Fitting a minibinder to a PPOX class probable F420-dependent enzyme

An exposed patch of nonpolar side chains bordered by charged groups poses a double problem: a partner must cover the greasy surface while accommodating neighbours that are normally bathed in water. The target here, a PPOX class probable F420-dependent enzyme from Nocardiopsaceae, presents such a site to a 74-residue minibinder. All structures and binding effects described are computed predictions, with no laboratory measurement behind them.

Target sequence: MADVAFELTPRLRQRVDTERILWLSTASPSGQPAPRPVWFIWDGEAFVVYTFPASAKVAHIRANPKVAVHFNADFSGEEVDVLSGLAEVVTDPRPPSDVPAYREKYEPLVPEIGLTMAQVDEFYSVSVRVTPHRVWDVG

Starting binder: MSEFAKSPEGRRLFALLVDRLQRNHGLTEEEVEEIFLEIVEKYKSFLDYLAKNSSAPFDIEDIADWIDATLKSQ

In silico complex, binder last:
Amino acid sequence: MADVAFELTPRLRQRVDTERILWLSTASPSGQPAPRPVWFIWDGEAFVVYTFPASAKVAHIRANPKVAVHFNADFSGEEVDVLSGLAEVVTDPRPPSDVPAYREKYEPLVPEIGLTMAQVDEFYSVSVRVTPHRVWDVG
Amino acid sequence: MSEFAKSPEGRRLFALLVDRLQRNHGLTEEEVEEIFLEIVEKYKSFLDYLAKNSSAPFDIEDIADWIDATLKSQ
């Protein structure tokens, strides 16, 4: 079946703007799931994640583009949002400081982690685009 | 001495660097230690933050691999 344009639920629309952390799960070459927290933005069609070019997540995605993403649940476990999608690696993307949505969301946090935005641009020289196509029914 | 260098995260980064840099660049453990201490000093604020905050979006393995790749470019 051909992919249809994906639409976020009302809760997901709120969360993509307000949530600091997205969990990105990739599969190693041996099939081992590897979840990790990442910074992200939503660009209207996909989650965009900047990362180090030699990162394990990049290698995993190049070998197997099937990924899952999810947000932290609330304490009660009732606000659970999990999505399946396909990831692609973008080499030589616009740097994070040149992407207004990314800068607006994360630049205020960069000094808190002891970096400058220039250092973030230096470290995060590739991006991963995750195009979701399914929201999981988790209960 | 840096708070990071004494932390579990610092010990892990050192172990990863020994593994990568000896294998990929033929460095002795002493040479790796020199690089490690230089990195800890250069990125002190960032690495100290990582030692205190396990949920940071930066992975210690990514940092090790980045250092390894940077040496390769020299």
């Amino acid at each position: 079946m051909a992919d249809v344009a994906f639409e976020l639920t009302p809760r997901l629309r709120q969360r993509v703007d307000t949530e600091r952390i997205l969990w990105l799960s990739t599969a190693s070459p041996s099939g081992q799931p590897a979840p990790r927290p990442v910074w992200f933005i939503w660009d209207g069609e996909a989650f965009v994640v900047y990362t180090f070019p030699a990162s394990a997540k990049v290698a995993h995605i190049r070998a197997n583009p099937k990924v899952a993403v999810h947000f932290n649940a609330d304490f009660s476990g009732e606000e659970v949002d999990v999505l399946s999608g396909l990831a692609e690696v973008v080499t030589d993307p616009r740097p994070p400081s040149d992407v207004p949505a990314y800068r607006e969301k994360y630049e205020p946090l960069v000094p808190e982690i002891g970096l400058t935005m220039a250092q973030v641009d230096e470290f995060y020289s590739v991006s991963v685009r995750v195009t979701p196509h399914r929201v999981w029914d988790v209960g | 001495m840096s708070e990071f260098a004494k932390s579990p995260e610092g010990r892990r980064l050192f172990a990863l660097l020994v593994d990568r840099l000896q294998r990929n660049h033929g460095l002795t453990e002493e040479e790796v230690e020199e690089i490690f201490l230089e990195i800890v000093e250069k990125y002190k604020s960032f690495l100290d933050y990582l030692a205190k905050n396990s949920s940071a979006p930066f992975d210690i393995e990514d940092i090790a691999d980045w250092i390894d790749a940077t040496l390769k470019s020299q």

From the binder's second helix, Y43, S45, F46 and Y49 meet target I113, G114, L115, Q119 and F123. The following loop contributes P57 and F58, and the third helix brings D62 and W66 against target F52. Each trial makes a substitution in the parent, the best design so far.

In the first trial, F46A renders the binder stickier toward the target in the prediction. The phenylalanine rests on target L115 and F123. Alanine gives up F123, keeps L115 and settles against target G114, forming a hydrogen bond between the backbones. Binder P57 gains target I113, while binder F58 leaves I113 and Y124. The smaller side chain plausibly lets the helix approach the target loop more closely. F46A is carried forward.

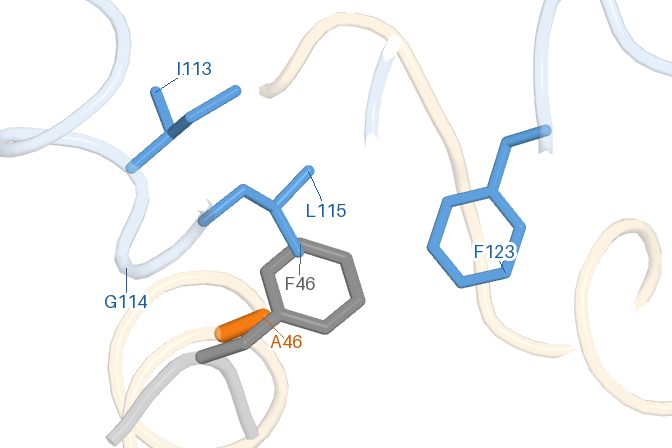
F46A, with the old side chain gray, the new one orange, and target I113, G114, L115 and F123 blue. Each close-up shows one of several predicted models, with close polar atoms joined by dashes; some don't hold up in repeat predictions, and the text doesn't count them.

With D59Y, the binder is predicted to rank far below the parent. This loop aspartate only grazes target R36, yet the tyrosine variant cannot be placed reliably on the target. Losing a negative charge near the arginine may matter, as may the bulk of the ring.

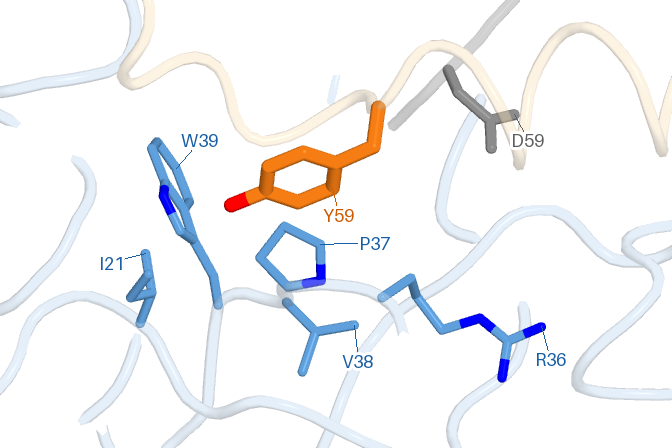
D59Y beside target I21, R36, P37, V38 and W39.

Consider S45N, which tends to leave predicted binding alone. Serine and asparagine both lie against target G114, so the longer amide seems to find nothing further to engage from this point on the second helix. The parent stays.

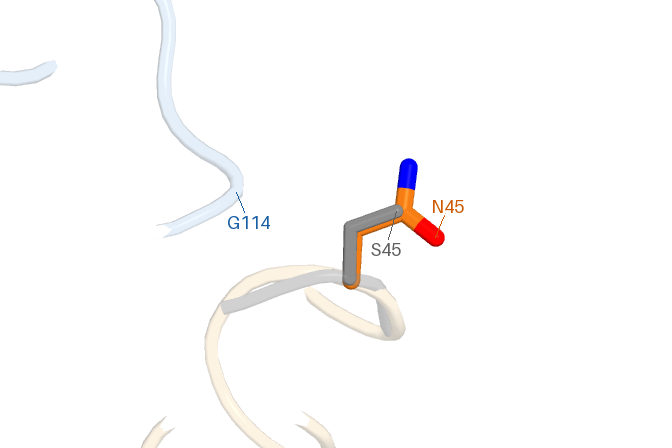
S45N beside target G114.

S54L makes the modelled binder far less sticky toward the target. Either residue at this loop position only brushes target P37, so leucine adds nonpolar surface with little to bury it against. Elsewhere, binder Y43 loses target Q119, but the contacts do not fully explain so large a drop.

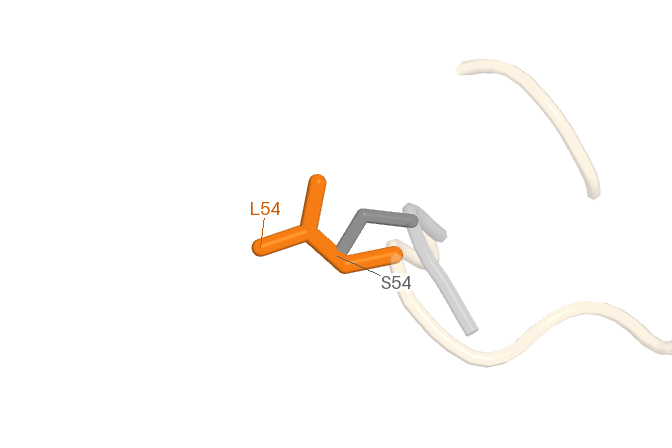
S54L, with no target residue near enough to be drawn.

With S45P, the binder's expected rank is alongside the parent. Proline removes the hydroxyl and restricts the backbone, but touches target G114 just as serine does. The substitution is not adopted in this trial.

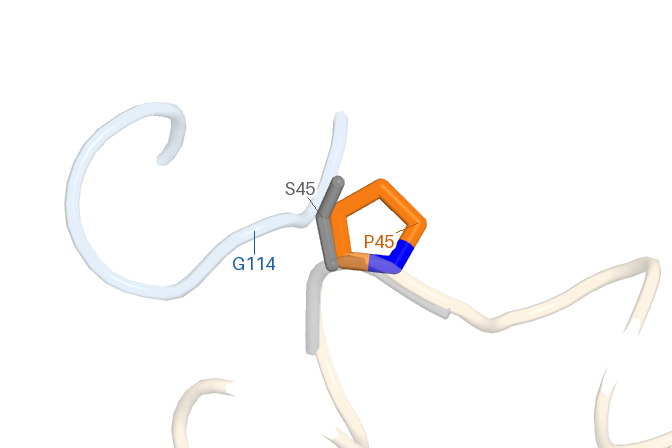
S45P beside target G114.

Next comes S55K, which greatly worsens predicted binding. The binder's loop serine makes only glancing contact with target I21 and P37, and with lysine no dependable binding arrangement emerges. A long, charged side chain may be hard to house beside these nonpolar residues.

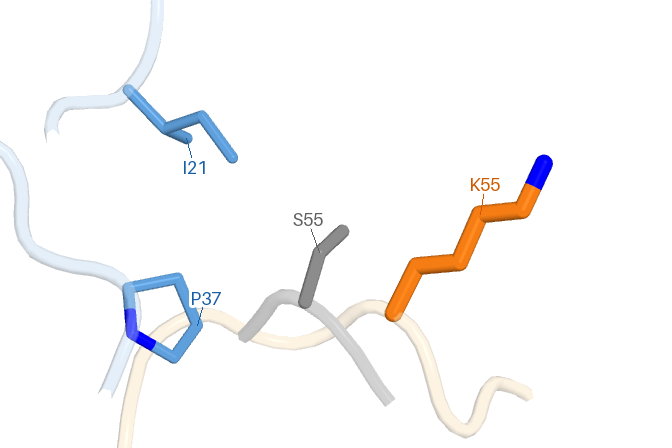
Binder S55K beside target I21 and P37.

Y49F leaves the binder with a far weaker computed hold on the target. In the parent, this second-helix tyrosine lies against target E112 and I113. Phenylalanine keeps only I113, and binder D62 also loses its hydrogen bond to target S55. The sole chemical difference is a hydroxyl, which suggests that a polar tip suits the ring's place near the glutamate.

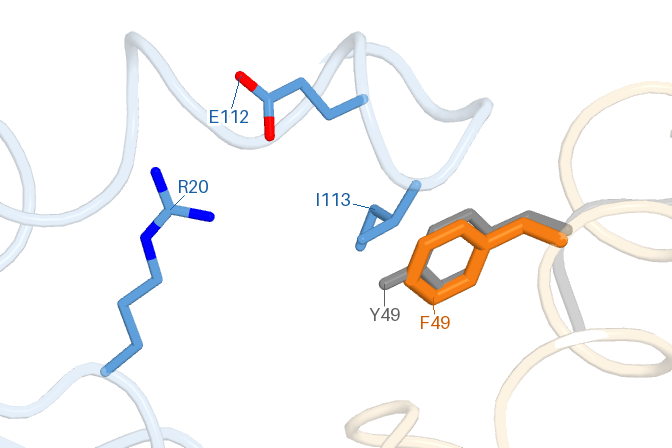
Y49F beside target R20, E112 and I113.

With D62N, the binder falls far below the parent in the predicted ranking. The third-helix aspartate touches target F52, hydrogen bonds to target S55 and forms a salt bridge with target K57. Asparagine has nearly the same shape but no charge, and the variant's placement becomes uncertain. The carboxylate itself therefore appears important.

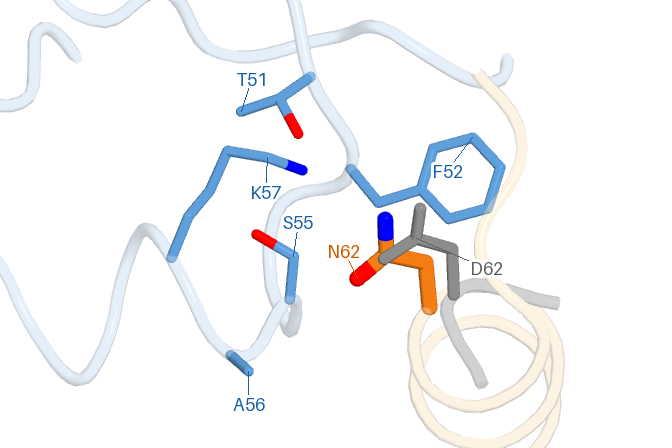
D62N beside target T51, F52, S55, A56 and K57.

Consider P57V, which improves predicted binding. Valine preserves the loop proline's contacts with target W39 and I113 and its backbone hydrogen bond to target Y124, and now also nestles against Y124. Binder K42 gains a salt bridge and Y43 a hydrogen bond to target E122, and binder A56 reaches target P37. In exchange, binder D62 loses its bonds to target S55 and K57, and binder A46 its packing against G114. The branched side chain may fit this nonpolar stretch better, although the wider shifts could contribute. The parent becomes F46A+P57V.

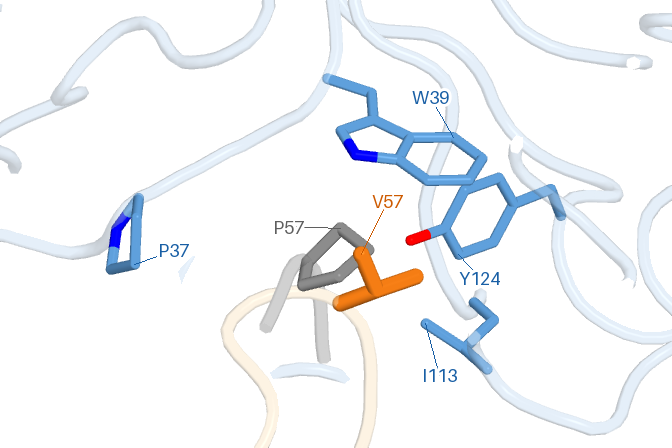
P57V beside target P37, W39, I113 and Y124.

D65N renders the modelled binder about as sticky as the parent. Both aspartate and asparagine merely skim target A54 from the third helix. A negative charge seems to contribute little at this fringe of the interface, and the parent is kept.

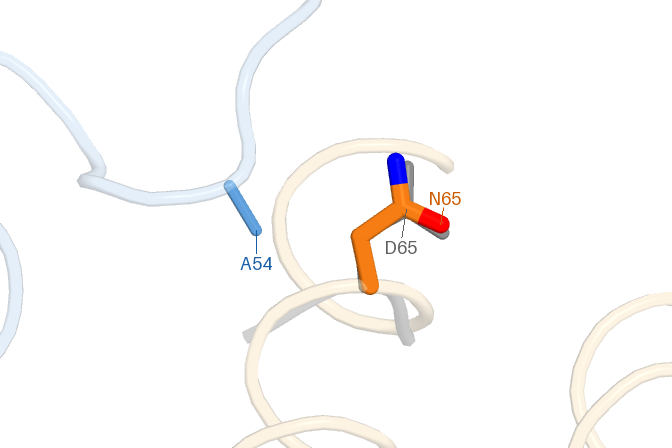
D65N beside target A54.

With W66F, the binder is expected to rank far below the parent. The third-helix tryptophan spans target F52, E122 and F123, whereas the phenylalanine variant yields no trustworthy complex. Aromatic character alone appears insufficient, probably because the broader indole is needed to cover this surface.

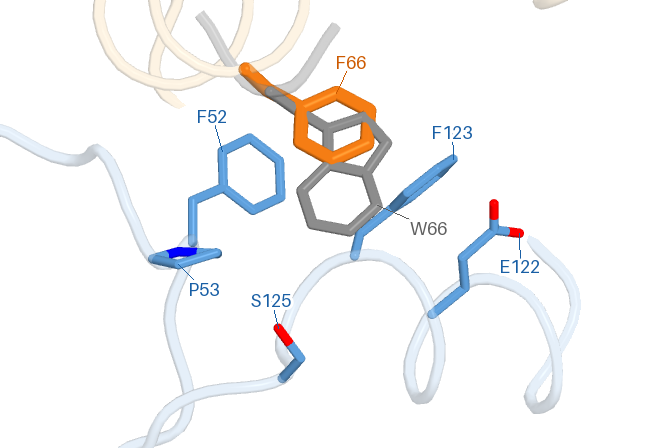
W66F beside target F52, P53, E122, F123 and S125.

Take F58L, which tends to worsen predicted binding. The loop phenylalanine sits among target F52, I113 and L115. Leucine holds I113 and L115 but trades F52 for F123. Binder A46 regains its packing against target G114, while binder V57 loses I113 and binder I63 loses F123. Leucine remains suitably nonpolar, but the flat ring seems the better fit.

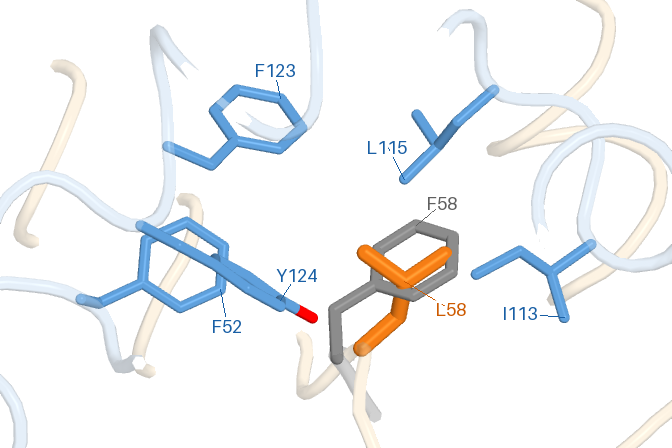
F58L beside target F52, I113, L115, F123 and Y124.

In the prediction, D62I makes the binder far less sticky toward the target. In this parent the aspartate's only contact is target F52, which might seem to invite a nonpolar replacement, yet the isoleucine variant has no convincing placement. Together with D62N, this suggests that the charge matters even when the model shows no salt bridge.

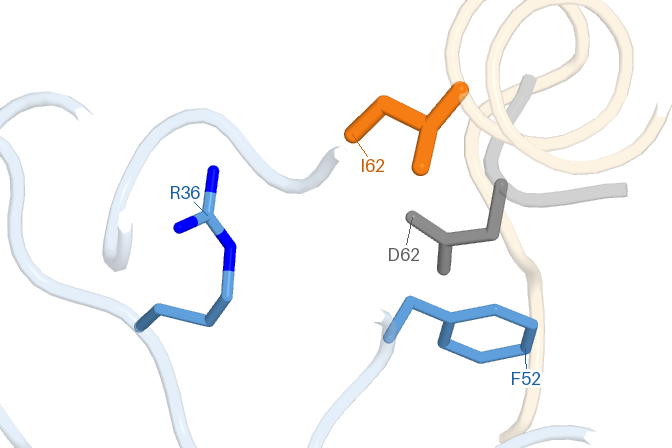
D62I, laid onto the earlier design's pose, beside target R36 and F52.

With A46Y, the binder's computed rank is far below the parent's. Tyrosine retains target L115 and the backbone bond to G114, and adds contact with target F123 and a hydrogen bond to Y124. Binder D62 also recovers target S55 and K57. However, binder V57 loses I113 and its backbone bond to Y124, and binder Y43 loses Q119. As with the starting phenylalanine, a large ring here seems to gain local contacts at the expense of the overall fit.

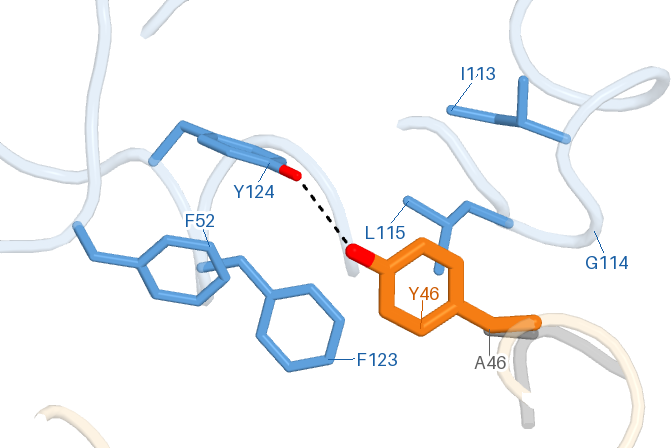
A46Y beside target F52, I113, G114, L115, F123 and Y124.

Consider Y49W, which sharply worsens modelled binding. Tryptophan keeps the contacts with target E112 and I113 and adds a hydrogen bond to the E112 backbone, while binder V57 loses its packing against target Y124. The larger ring may disturb the seating of the binder's loop by more than the new bond repays.

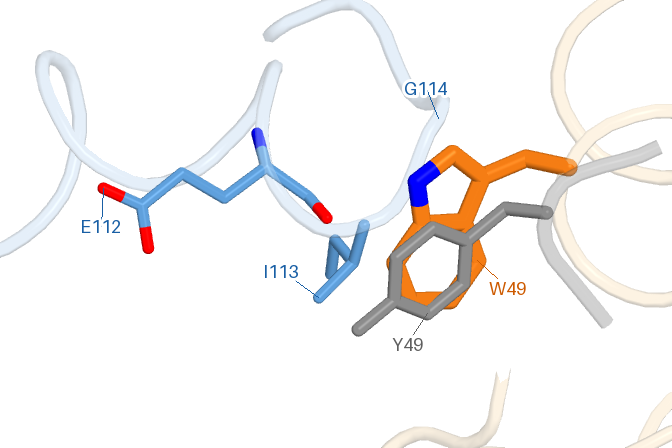
Y49W beside target E112, I113 and G114.

Made in the F46A+P57V parent, S45P renders the binder stickier in the prediction. Proline again touches target G114 as serine does, and neighbouring binder A46 now resumes packing against that glycine. Binder K42 and Y43 lose their polar bonds to target E122. A stiffer backbone may help seat the helix. The same substitution is about neutral without P57V, so its value appears to depend on the rest of the binder. S45P is carried forward.

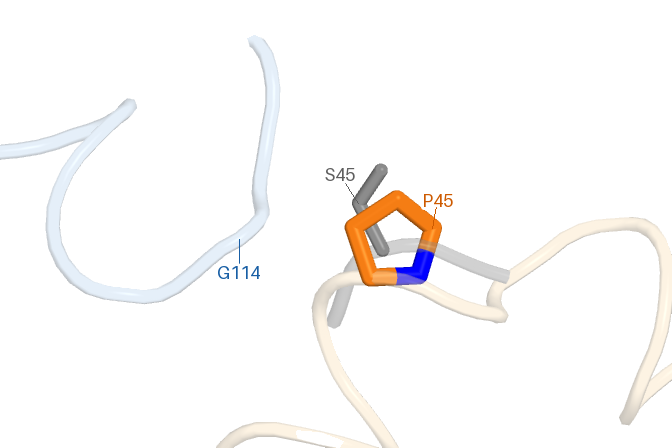
S45P beside target G114.

With Y49R, the binder is predicted to rank far below the parent. Arginine keeps target E112 and I113 and hydrogen bonds to the E112 backbone, but forms no salt bridge with it. Binder F58 moves from target I113 to F123, binder I63 loses F123, and binder D62 regains its salt bridge to target K57. A flexible, charged chain probably covers I113 less well than the tyrosine ring.

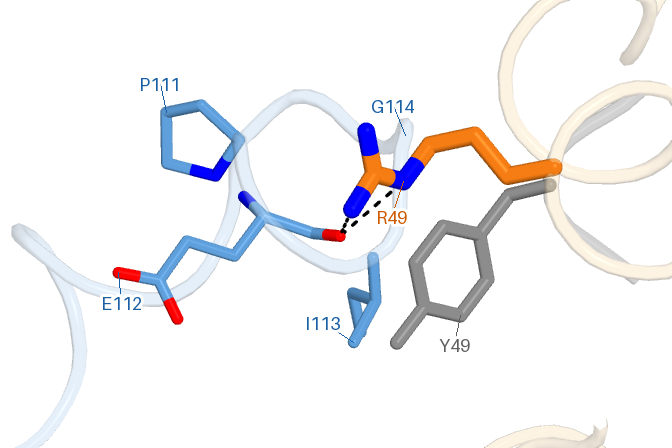
Y49R beside target P111, E112, I113 and G114.

Take Y43W, which greatly worsens predicted binding. On the second helix, tryptophan preserves the tyrosine's contacts with target Q119 and F123 and adds L115. Binder D65 reaches target F52, but binder F58 loses F52 and binder I63 loses F123. The extra bulk may displace more valuable nonpolar contacts.

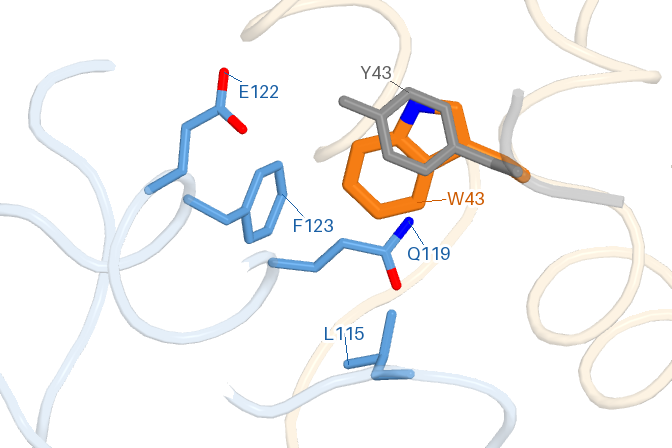
Y43W beside target L115, Q119, E122 and F123.

The best design of the series is S45P+F46A+P57V. It ranks far above the start in predicted binding, and its interface is modelled with confidence.

Final binder: MSEFAKSPEGRRLFALLVDRLQRNHGLTEEEVEEIFLEIVEKYKPALDYLAKNSSAVFDIEDIADWIDATLKSQ

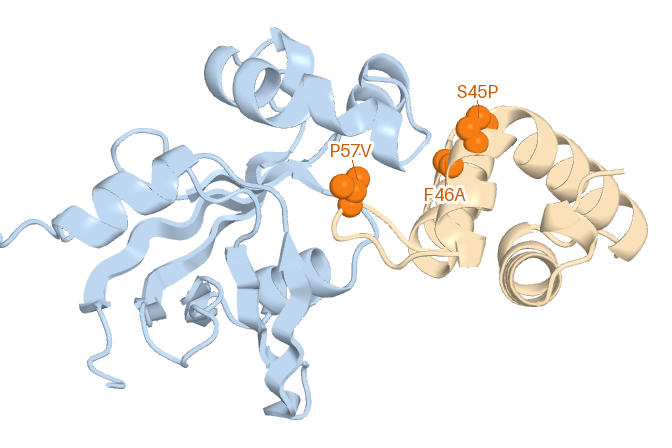
The whole final complex, with the target pale blue, the binder pale orange, and side chains that differ from the start as orange spheres.

The predictions favour a binder that covers the target's nonpolar patch with closely fitted aromatic groups: F58 against target F52, I113 and L115; W66 across target F52, E122 and F123; Y43 on target Q119 and F123; and Y49 on target E112 and I113. Beside target G114 they favour a small residue, alanine, at binder position 46, with proline at 45 once valine occupies 57. That valine fits against target W39, I113 and Y124 and keeps a backbone hydrogen bond to Y124. Binder A56 and I63 add nonpolar contact with target P37 and F123, respectively, and binder position 62 does best with aspartate.

In the binder, the predictions disfavour large rings at 46, tryptophan at 43, smaller side chains at 58 and 66, and every replacement tried for Y49 or D62. They also disfavour the larger residues tried at loop positions 54, 55 and 59, even though the original residues hardly meet the target. An added contact or hydrogen bond is best judged by what happens to the rest of the interface.